Antibody Fv designs against a Solirubrobacterales NUDIX protein

The target is a NUDIX domain-containing protein from a Solirubrobacterales bacterium: MQSSVAFRRLAYRSAYALLRVYWFALRPPLSGVKCLLTDGDRVLLVRHTYGPRDWEIPGGGFKHDEDPASAARRETHEELGVWIEDWLDLGELPATMNHRAGALHCFQASVREPPIRIDPGELAVAKWFPRHELPPDVGRYVEPILDRAAIPTRSSRAACS

The starting Fv, numbered sequentially along each chain, is: VH: QVHLQQSGAELLRPGTSVKMSCKASGYTFTNYFMGWTKQRPGHGLEWIGDIHPQIGVANYNEKFKGKATLTADKSSSTAYMQFSSLTSEDSAIYYCARKDFTSGFGIPYDYWGQGTSVTVSS VL: DIILTQDELSNPVTSGESVSISCRSSKSLHYVEGYYSLNWFLQRPGQSPQLLIYLASTRYSGVSDRFSGSGSGTDFTLEISRVKAEDVGVYYCQQIRNGLATFGGGTKLEIK

Computed backbone of the complex, before any changes:
């Protein structure tokens, strides 16, 4: 188990290094999804095992002929172990990453105490933060995505147990 | 073509409440936050809050929490603001304005309503 | 919370001159990719506010190129060239961070 995780982490890091060279040389358009999970006033942020490892909104790329909402369902299931059928479309956000220009398809789902099970080969950690108390090293698209979202300003504790 | 039509002037007694409206036309109502701003005579602009029209969740200036309640009716493309426990300090013009949250980095408050004058008589 | 401070103009401006209006923020307004979450509005006498500049330097569609915005971090400026009678009013800066907006106190422009 642990050696399989270590091997997958090494494979991801090696692939990312090669992909950086590809992106620099060819500059293909970036296309991907961002999947904002909210639980009351809290947002889920993750750190990947590869890349810059800032706190990021979960997401990933598309598979062949995959529509953005399907990618959001699949990525959330693969990375976080939860299947969420209904996503609020937050629209497209212009993005530049690793010498690439493109768009991020942004989605939001409001959940309650979801049974998060991260894929340890891809994610180092997943953590809930209050919307108003984010960590200092968030990725550069976190705030623009949150600006599109419907997030309560304060958690209610009345009926919650 | 984009138009925000606000409800008419209100003359109210202290301790009562008021609910004013902002009817949107010429755009997709659910693609824009609806914001509300207070302006007392001889004073500047003071942001009250905004509402996500699809979900009905609002952001509030801390000063107005418990005082203002923002709601939206998607079927009529109308946003509402209710003020409770009125005092003379609530005498002001109240503006609605839309904020784009779906394209690019957004365009803040590009269209404004004409304002609703509220007068609270002592 | 973020506080925006705007200075008063000391004297009415002569038509055809240029004027600079300042806005200072208590915290950095850096947003994303070199953009700053600082907007400028004009409220003419008896009218609703109107958007002039957003993201510190992006001119809103239909706004005259006589208006330009600049600045970074905590210090921002609205420049108005060849001031006209129609420019009379109060200029407000605004920031939007974490879904919460704040207006500056306003700067009144008068023409002699």
């Amino acid at each position: 188990m642990q050696s399989s995780v270590a091997f997958r982490r090494l494979a991801y890091r090696s692939a990312y290094a090669l992909l950086r060279v590809y992106w620099f040389a060819l500059r293909p358009p970036l296309s991907g999804v961002k999947c904002l999970l909210t639980d009351g006033d809290r947002v889920l942020l993750v750190r990947h095992t590869y890349g810059p490892r800032d706190w990021e909104i979960p997401g990933g790329g598309f598979k062949h002929d995959e529509d953005p909402a399907s990618a959001a369902r699949r990525e959330t299931h693969e990375e976080l172990g939860v299947w969420i059928e209904d996503w609020l479309d937050l629209g497209e956000l212009p993005a530049t990453m690793n010498h690439r220009a493109g768009a991020l398809h942004c989605f939001q789902a409001s959940v309650r105490e979801p049974p998060i099970r991260i894929d340890p080969g891809e994610l180092a950690v997943a953590k809930w933060f209050p919307r108003h108390e984010l960590p200092p090293d968030v990725g550069r698209y976190v705030e623009p995505i949150l600006d599109r979202a419907a997030i309560p300003t304060r958690s209610s504790r009345a009926a919650c147990s | 073509q984009v138009h925000l039509q606000q409800s008419g002037a209100e003359l109210l007694r202290p301790g009562t409440s008021v609910k004013m409206s902002c009817k949107a036309s010429g755009y997709t109502f659910t693609n824009y936050f609806m914001g509300w701003t207070k302006q007392r005579p001889g004073h500047g602009l003071e942001w009250i809050g905004d509402i996500h029209p699809q979900i009905g969740v609002a952001n509030y200036n801390e000063k107005f929490k418990g005082k203002a309640t923002l709601t939206a009716d998607k079927s009529s493309s109308t946003a509402y603001m209710q003020f409770s426990s009125l005092t003379s300090e609530d005498s002001a013009i109240y503006y609605c304005a839309r904020k784009d949250f779906t394209s690019g980095f957004g365009i803040p408050y590009d269209y404004w309503g004409q304002g609703t004058s509220v007068t609270v008589s002592s | 919370d973020i506080i925006l401070t705007q200075d008063e103009l000391s004297n009415p401006v002569t038509s055809g001159e240029s004027v600079s209006i300042s806005c200072r923020s208590s915290k950095s307004l850096h947003y994303v990719e070199g953009y700053y979450s600082l907007n400028w509005f004009l409220q003419r006498p008896g009218q609703s506010p109107q958007l002039l500049i957003y993201l510190a330097s992006t001119r809103y569609s239909g706004v005259s190129d006589r208006f330009s915005g600049s600045g970074s971090g905590t210090d921002f400026t609205l420049e108005i060239s060849r001031v006209k009678a129609e420019d009379v009013g109060v200029y407000y800066c605004q920031q939007i961070r974490n879904g919460l907006a704040t207006f500056g106190g306003g700067t009144k422009l008068e023409i002699k």

All structures and outcomes here are computed predictions, and none has been measured.

Round 1 tests light-chain N98G, where the asparagine's backbone hydrogen-bonds to target E143. Swapping in N98G is predicted to weaken binding. The variant has no reliable placement on the target. Glycine could still make a backbone bond, so the cost may come from a looser loop in this setting.

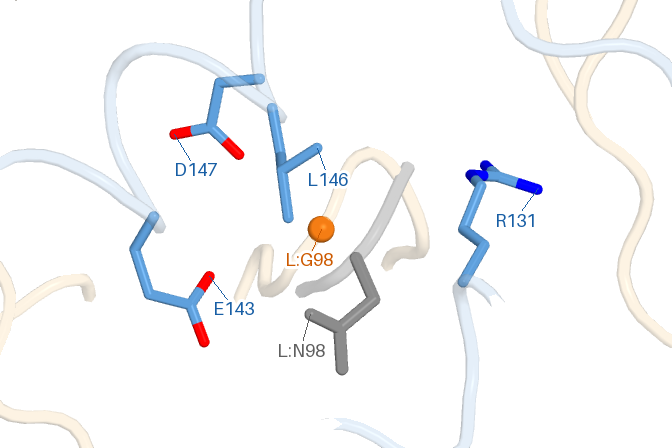
Light-chain N98G near target R131, E143, L146 and D147, with the old side chain gray, the new orange and target residues blue. Throughout, dashed lines are the polar contacts of just the one model drawn; the text follows the consensus of the predictions, so the two can differ.

Round 2 pairs heavy-chain N59T with light-chain Y31G. N59 only grazes target I151 and T153, while Y31 lies against target E143, P144 and D147 and hydrogen-bonds to D147. Against the working design, the pair is predicted to bind far more weakly. No dependable pose emerges. Losing the well-connected tyrosine is the likelier cause, though neither mutation is isolated.

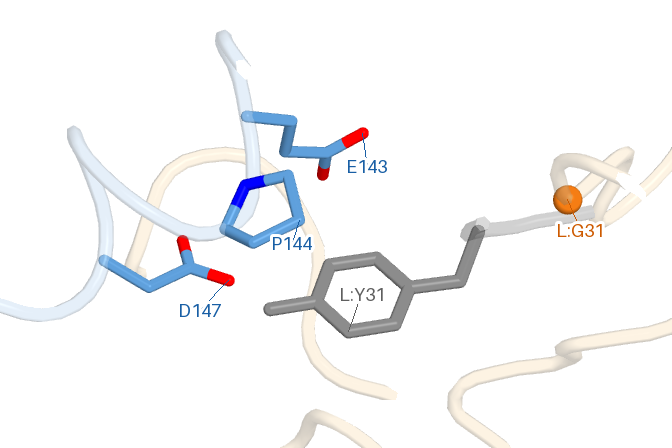
Light-chain Y31G overlaid on the earlier pose, with target E143, P144 and D147.

Round 3 tries heavy-chain A58L, at an alanine that brushes target T153. Relative to the working design, A58L makes the modelled interaction weaker. The leucine reaches target A158 and heavy-chain F101 gains target D147, but heavy-chain H52 loses target A150. The added bulk may ease CDR-H2 off a more useful contact.

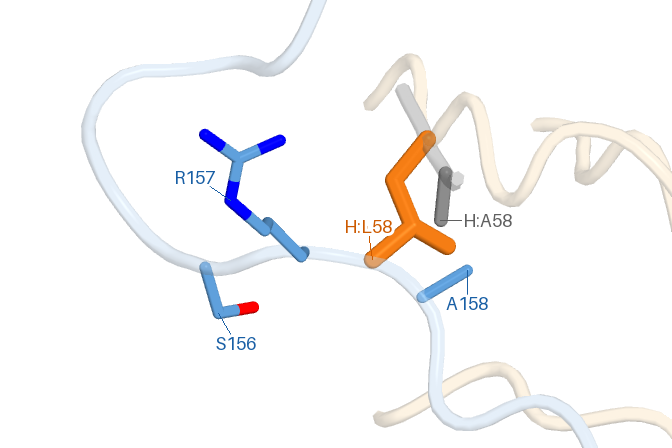
Heavy-chain A58L beside target S156, R157 and A158.

Round 4 combines heavy-chain Q54F/F101I/S103T with light-chain N98F. Q54 grazes target L88, F101 rests on target R148, S103 skims R148, and N98 has its backbone bond to target E143. The variant's predicted binding roughly matches the working design's. F54 settles against L88, I101 keeps R148, and T103 holds no lasting contact. F98 keeps the backbone bond and leans on target L134 and E143, and light-chain E33 gains target T96. The extra hydrophobic contact brings no net benefit, perhaps because gains and costs cancel.

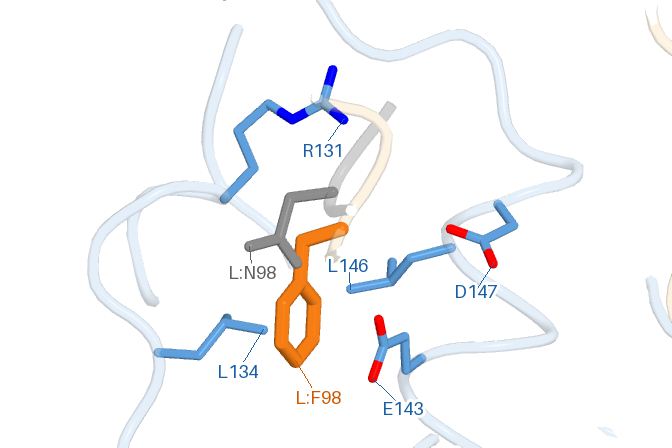
Light-chain N98F among target R131, L134, E143, L146 and D147.

Round 5 is heavy-chain F33W, at a ring in slight contact with target D147, R148 and A149. Of the variant and the working design, neither is predicted to be the clearly better binder. The tryptophan only skims D147 and A149, so its larger ring probably adds little. Heavy-chain F101 trades R148 for D147, and light-chain V32 loses target R140.

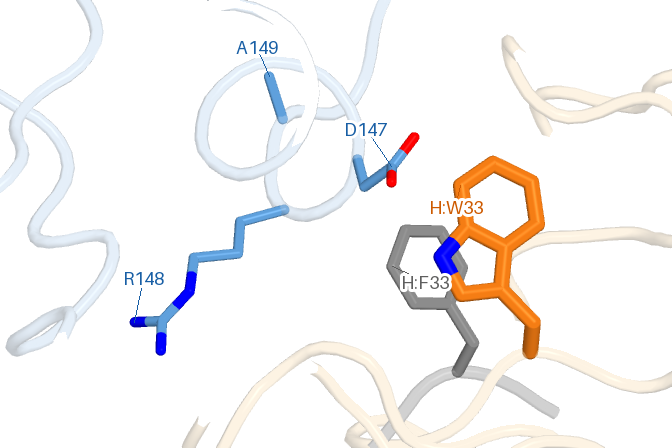
Heavy-chain F33W beside target D147, R148 and A149.

Round 6 tests heavy-chain G104S, where the glycine backbone hydrogen-bonds to target R148. Predicted binding after G104S is far weaker. The complex cannot be placed with confidence. In this pose, CDR-H3 may need glycine's small size or backbone freedom to reach R148.

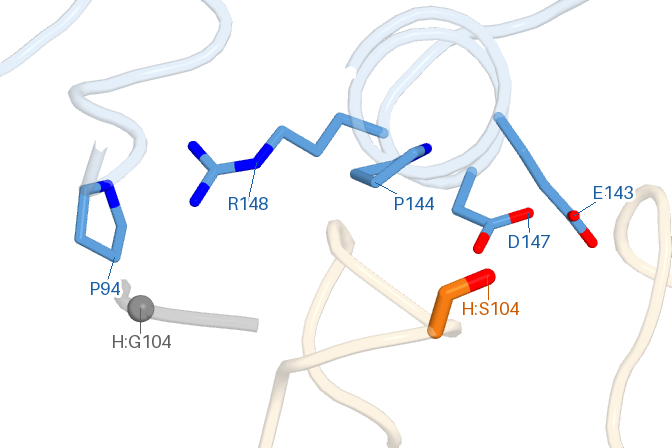
Heavy-chain G104S overlaid on the earlier pose, with target P94, E143, P144, D147 and R148.

Round 7 joins heavy-chain T102E with light-chain Y31F. T102 lightly contacts target L90, G91, E92 and R148, and Y31 hydrogen-bonds to target D147. Swapping in both is expected to leave a far weaker binder. No trustworthy pose results. Phenylalanine lacks the hydroxyl for that bond, and glutamate brings a like charge near E92, so either could be responsible.

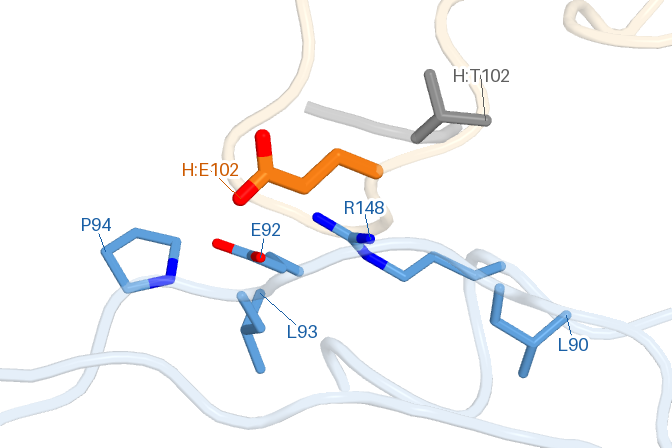
Heavy-chain T102E overlaid on the earlier pose, with target L90, E92, L93, P94 and R148.

Round 8 pairs heavy-chain V57G with light-chain Y31L. V57 sits against target A150 and P152, and Y31 against target E143, P144 and D147. Compared with the working design, modelled binding is far weaker. The pose is again uncertain. Glycine gives up a nonpolar contact and leucine cannot replace tyrosine's hydrogen bond, so both may contribute.

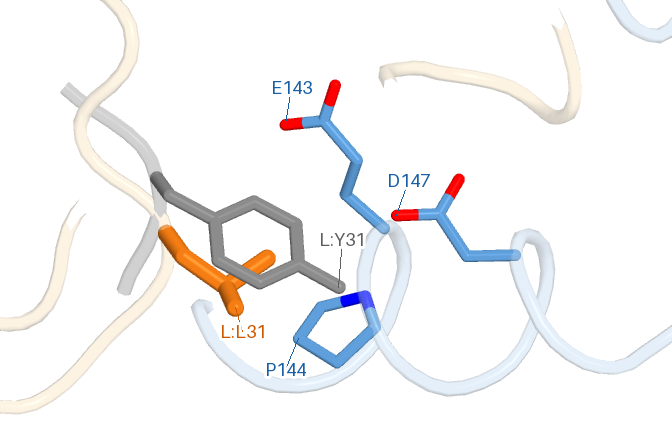
Light-chain Y31L with target E143, P144 and D147.

Round 9 tries heavy-chain F101P, replacing the ring that rests on target R148. Relative to the working design, F101P makes the predicted interaction stronger, and it is carried forward. Proline keeps that contact and adds a backbone hydrogen bond to R148, although light-chain V32 loses target R140. Its rigidity probably holds the CDR-H3 backbone in a shape that suits the arginine.

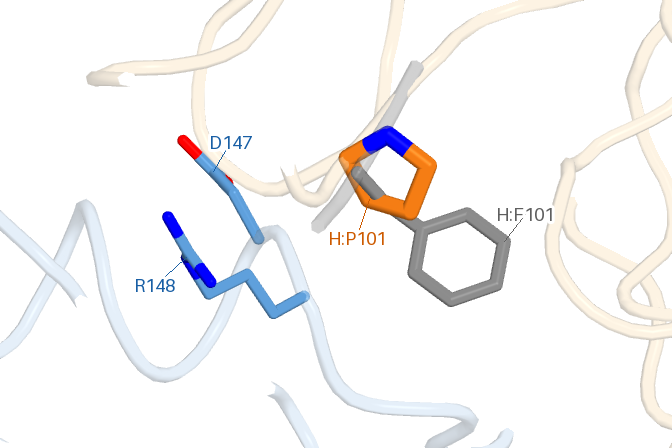
Heavy-chain F101P beside target D147 and R148.

Round 10 combines heavy-chain P101R/T102M with light-chain E33N/N98S. In the working design, P101 and T102 both make backbone bonds to target R148. E33 hydrogen-bonds to target T96 and Y141, and N98 to target R131 and E143. The variant's predicted binding falls far short of the working design's. M102 keeps its bond and adds contacts along target D89 to E92, but R101 and S98 only brush the target, and N33 bonds to target R140 instead. Light-chain Y31 and R97 both lose E143. The scattered polar losses probably outweigh the methionine's gains.

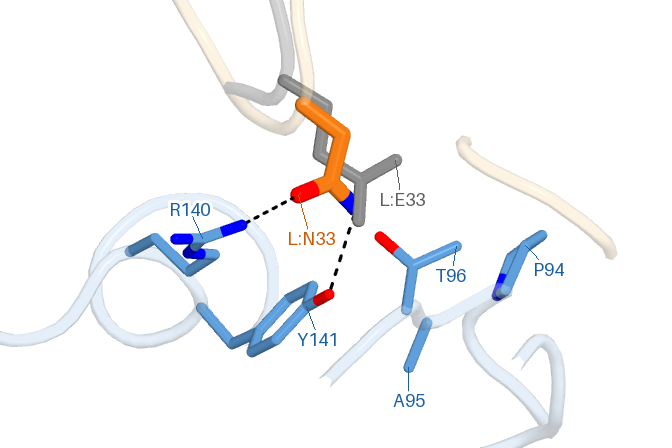
Light-chain E33N among target P94, A95, T96, R140 and Y141.

Round 11 combines heavy-chain G56S with light-chain Y31N/V32W/R97I. G56 has no persistent contact, Y31 bonds to target D147, V32 nestles against target Y141 and P144, and R97 forms a salt bridge with target E143. Of the two designs, the working design is predicted to be by far the better binder. The variant finds no convincing pose, plausibly because three contacts with the same target helix change at once.

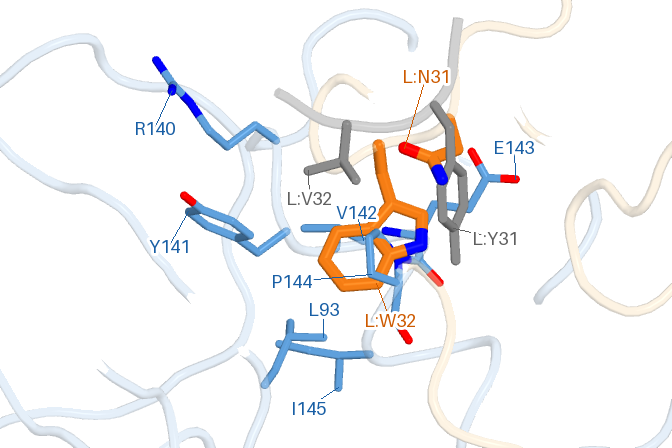
Light-chain Y31N/V32W overlaid on the earlier pose, with target L93 and R140 through I145.

Round 12 tests heavy-chain G56R/G104R. G56 makes no regular contact, and G104 has its backbone bond to target R148. Predicted binding after G56R/G104R is stronger, and both mutations enter the working design. The pose shifts, with R56 still free and R104 just reaching target E92. Heavy-chain F33 gains target A150, and heavy-chain N59 bonds to the backbone of target I151 and T153. Heavy-chain P101 and T102 each lose an R148 contact, and heavy-chain F105 leaves target L93. The benefit seems to lie in the new seating, which may explain why position 104 now accepts a side chain.

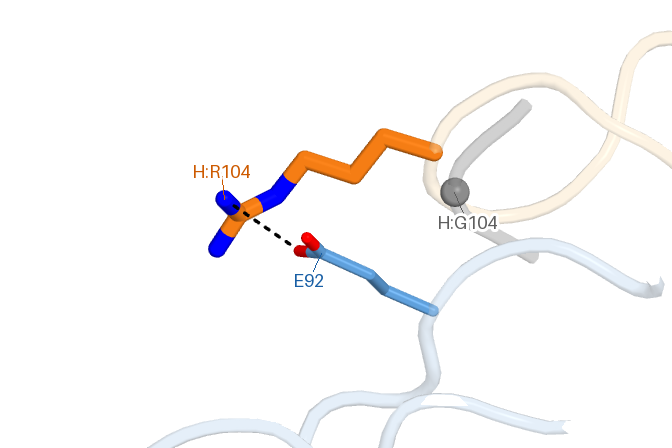
Heavy-chain G104R near target E92, with the earlier binder overlaid on the new pose.

Round 13 tries light-chain Y31T/Y35Q. Y31 now lies against target L93 and P144 and hydrogen-bonds to target R148 and the P144 backbone, while Y35 rests on target P94. Swapping in Y31T/Y35Q is expected to weaken binding greatly. Q35 keeps P94, but T31 merely skims target P144 and D147. Heavy-chain I55 and N59 and light-chain E33 also lose contacts. Threonine is probably too short to stand in for tyrosine.

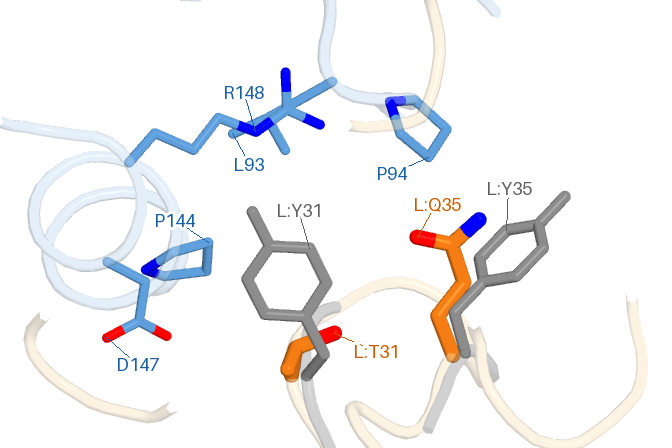
Light-chain Y31T/Y35Q with target L93, P94, P144, D147 and R148.

Round 14 pairs heavy-chain F105W with light-chain G99N. F105 rests on target P94 and bonds through its backbone to target E92 and R148, while G99 grazes target D147. Against the working design, the pair is predicted to bind more strongly, and both are kept. W105 retains P94 and R148 but drops the E92 bond, as heavy-chain R104 closes on E92. N99 hydrogen-bonds to the backbone of target L146 and A149. An amide suits exposed backbone at a helix end, though its share of the gain is unknown.

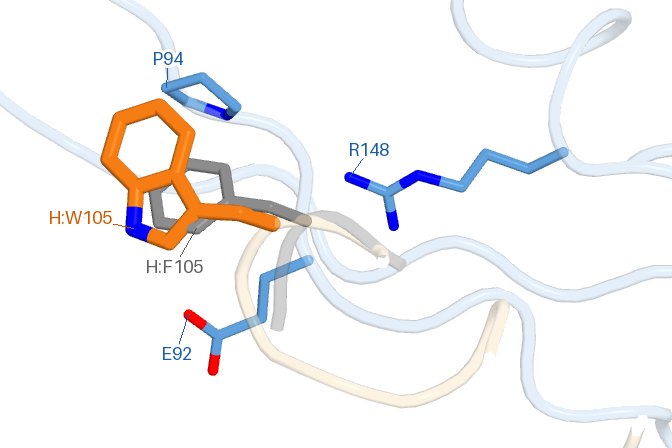
Heavy-chain F105W with target E92, P94 and R148.

Round 15 tests heavy-chain R104G, at an arginine that now lies against target E92 and forms a salt bridge with it. Relative to the working design, R104G makes the modelled interaction far weaker. Glycine regains the backbone bond to target R148, but heavy-chain P101 loses its bond to target G91 and light-chain V32 loses target P94. With these neighbors, the salt bridge probably steadies CDR-H3 against the target strand.

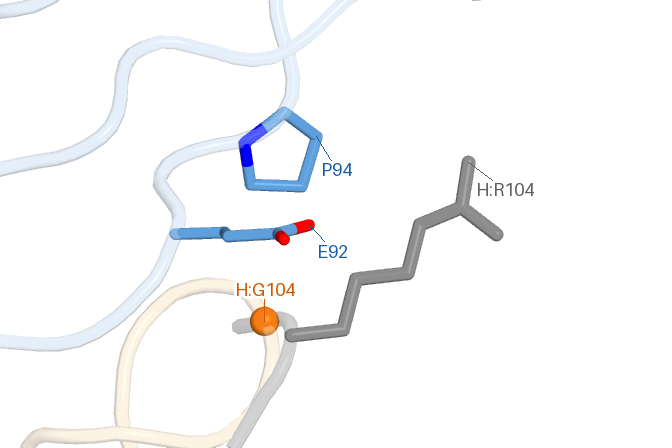
Heavy-chain R104G near target E92 and P94, with the earlier binder overlaid on the new pose.

Round 16 combines heavy-chain N59G/R104G/P108Y with light-chain N98G. N59 bonds to the backbone of target I151 and T153, R104 pairs with target E92, and P108 has no stable contact. N98 bonds to target R131 and, through its backbone, to target D147. The variant is predicted to outperform the working design, and all four mutations are kept. G59 only brushes the target, G104 and Y108 hold no contact, and G98 retains the D147 bond. Heavy-chain F33, Q54 and Y60 gain target A149, L88 and T153 respectively, while heavy-chain I55 loses target S110 and heavy-chain P101 loses target G91. Closer seating around CDR-H2 may compensate, but the contacts do not fully explain why two mutations that were costly alone are tolerated here.

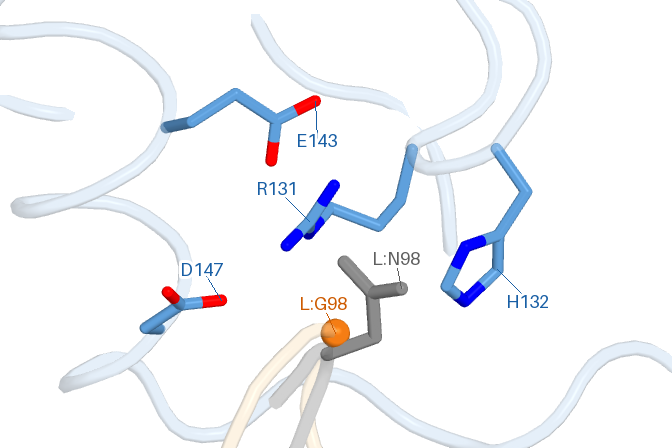
Light-chain N98G near target R131, H132, E143 and D147.

The best design overall carries heavy-chain G56R/N59G/F101P/F105W/P108Y and light-chain N98G/G99N. It has a confidently modelled interface and is predicted to bind far better than the start: VH: QVHLQQSGAELLRPGTSVKMSCKASGYTFTNYFMGWTKQRPGHGLEWIGDIHPQIRVAGYNEKFKGKATLTADKSSSTAYMQFSSLTSEDSAIYYCARKDPTSGWGIYYDYWGQGTSVTVSS VL: DIILTQDELSNPVTSGESVSISCRSSKSLHYVEGYYSLNWFLQRPGQSPQLLIYLASTRYSGVSDRFSGSGSGTDFTLEISRVKAEDVGVYYCQQIRGNLATFGGGTKLEIK

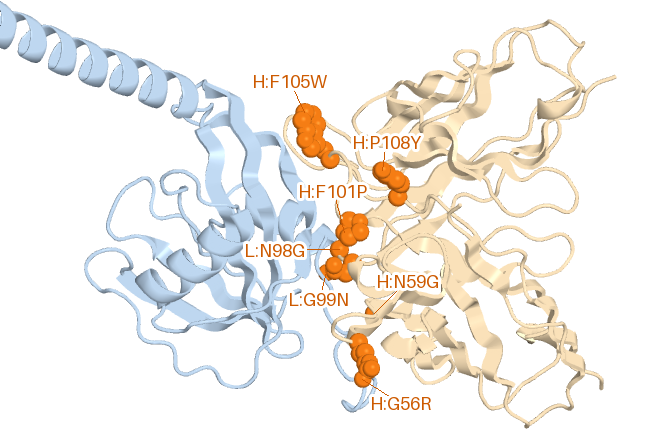
The final complex, with the target pale blue, the binder pale orange and side chains that differ from the start as orange spheres.

The predictions favor a binder that surrounds target R148, with backbone bonds from heavy-chain P101 and W105 and a hydrogen bond from light-chain Y31. Proline suits position 101, and every variant replacing Y31 fares far worse, though always with other mutations present. Target L93 and P94 take aromatic rings, notably heavy-chain W105, while target L88 and A149 to P152 take heavy-chain F33, H52, I55 and V57. The polar surface favors light-chain E33 at target T96, R140 and Y141, light-chain R97 at target D147, and light-chain N99 at the helix end, with a compact light-chain V32 against target P144.

The predictions argue against losing these polar partners, enlarging heavy-chain A58, or adding hydrophobic bulk for its own sake. Heavy-chain position 104 and light-chain position 98 depend on their surroundings, so a result there is worth retesting whenever the pose or nearby residues change.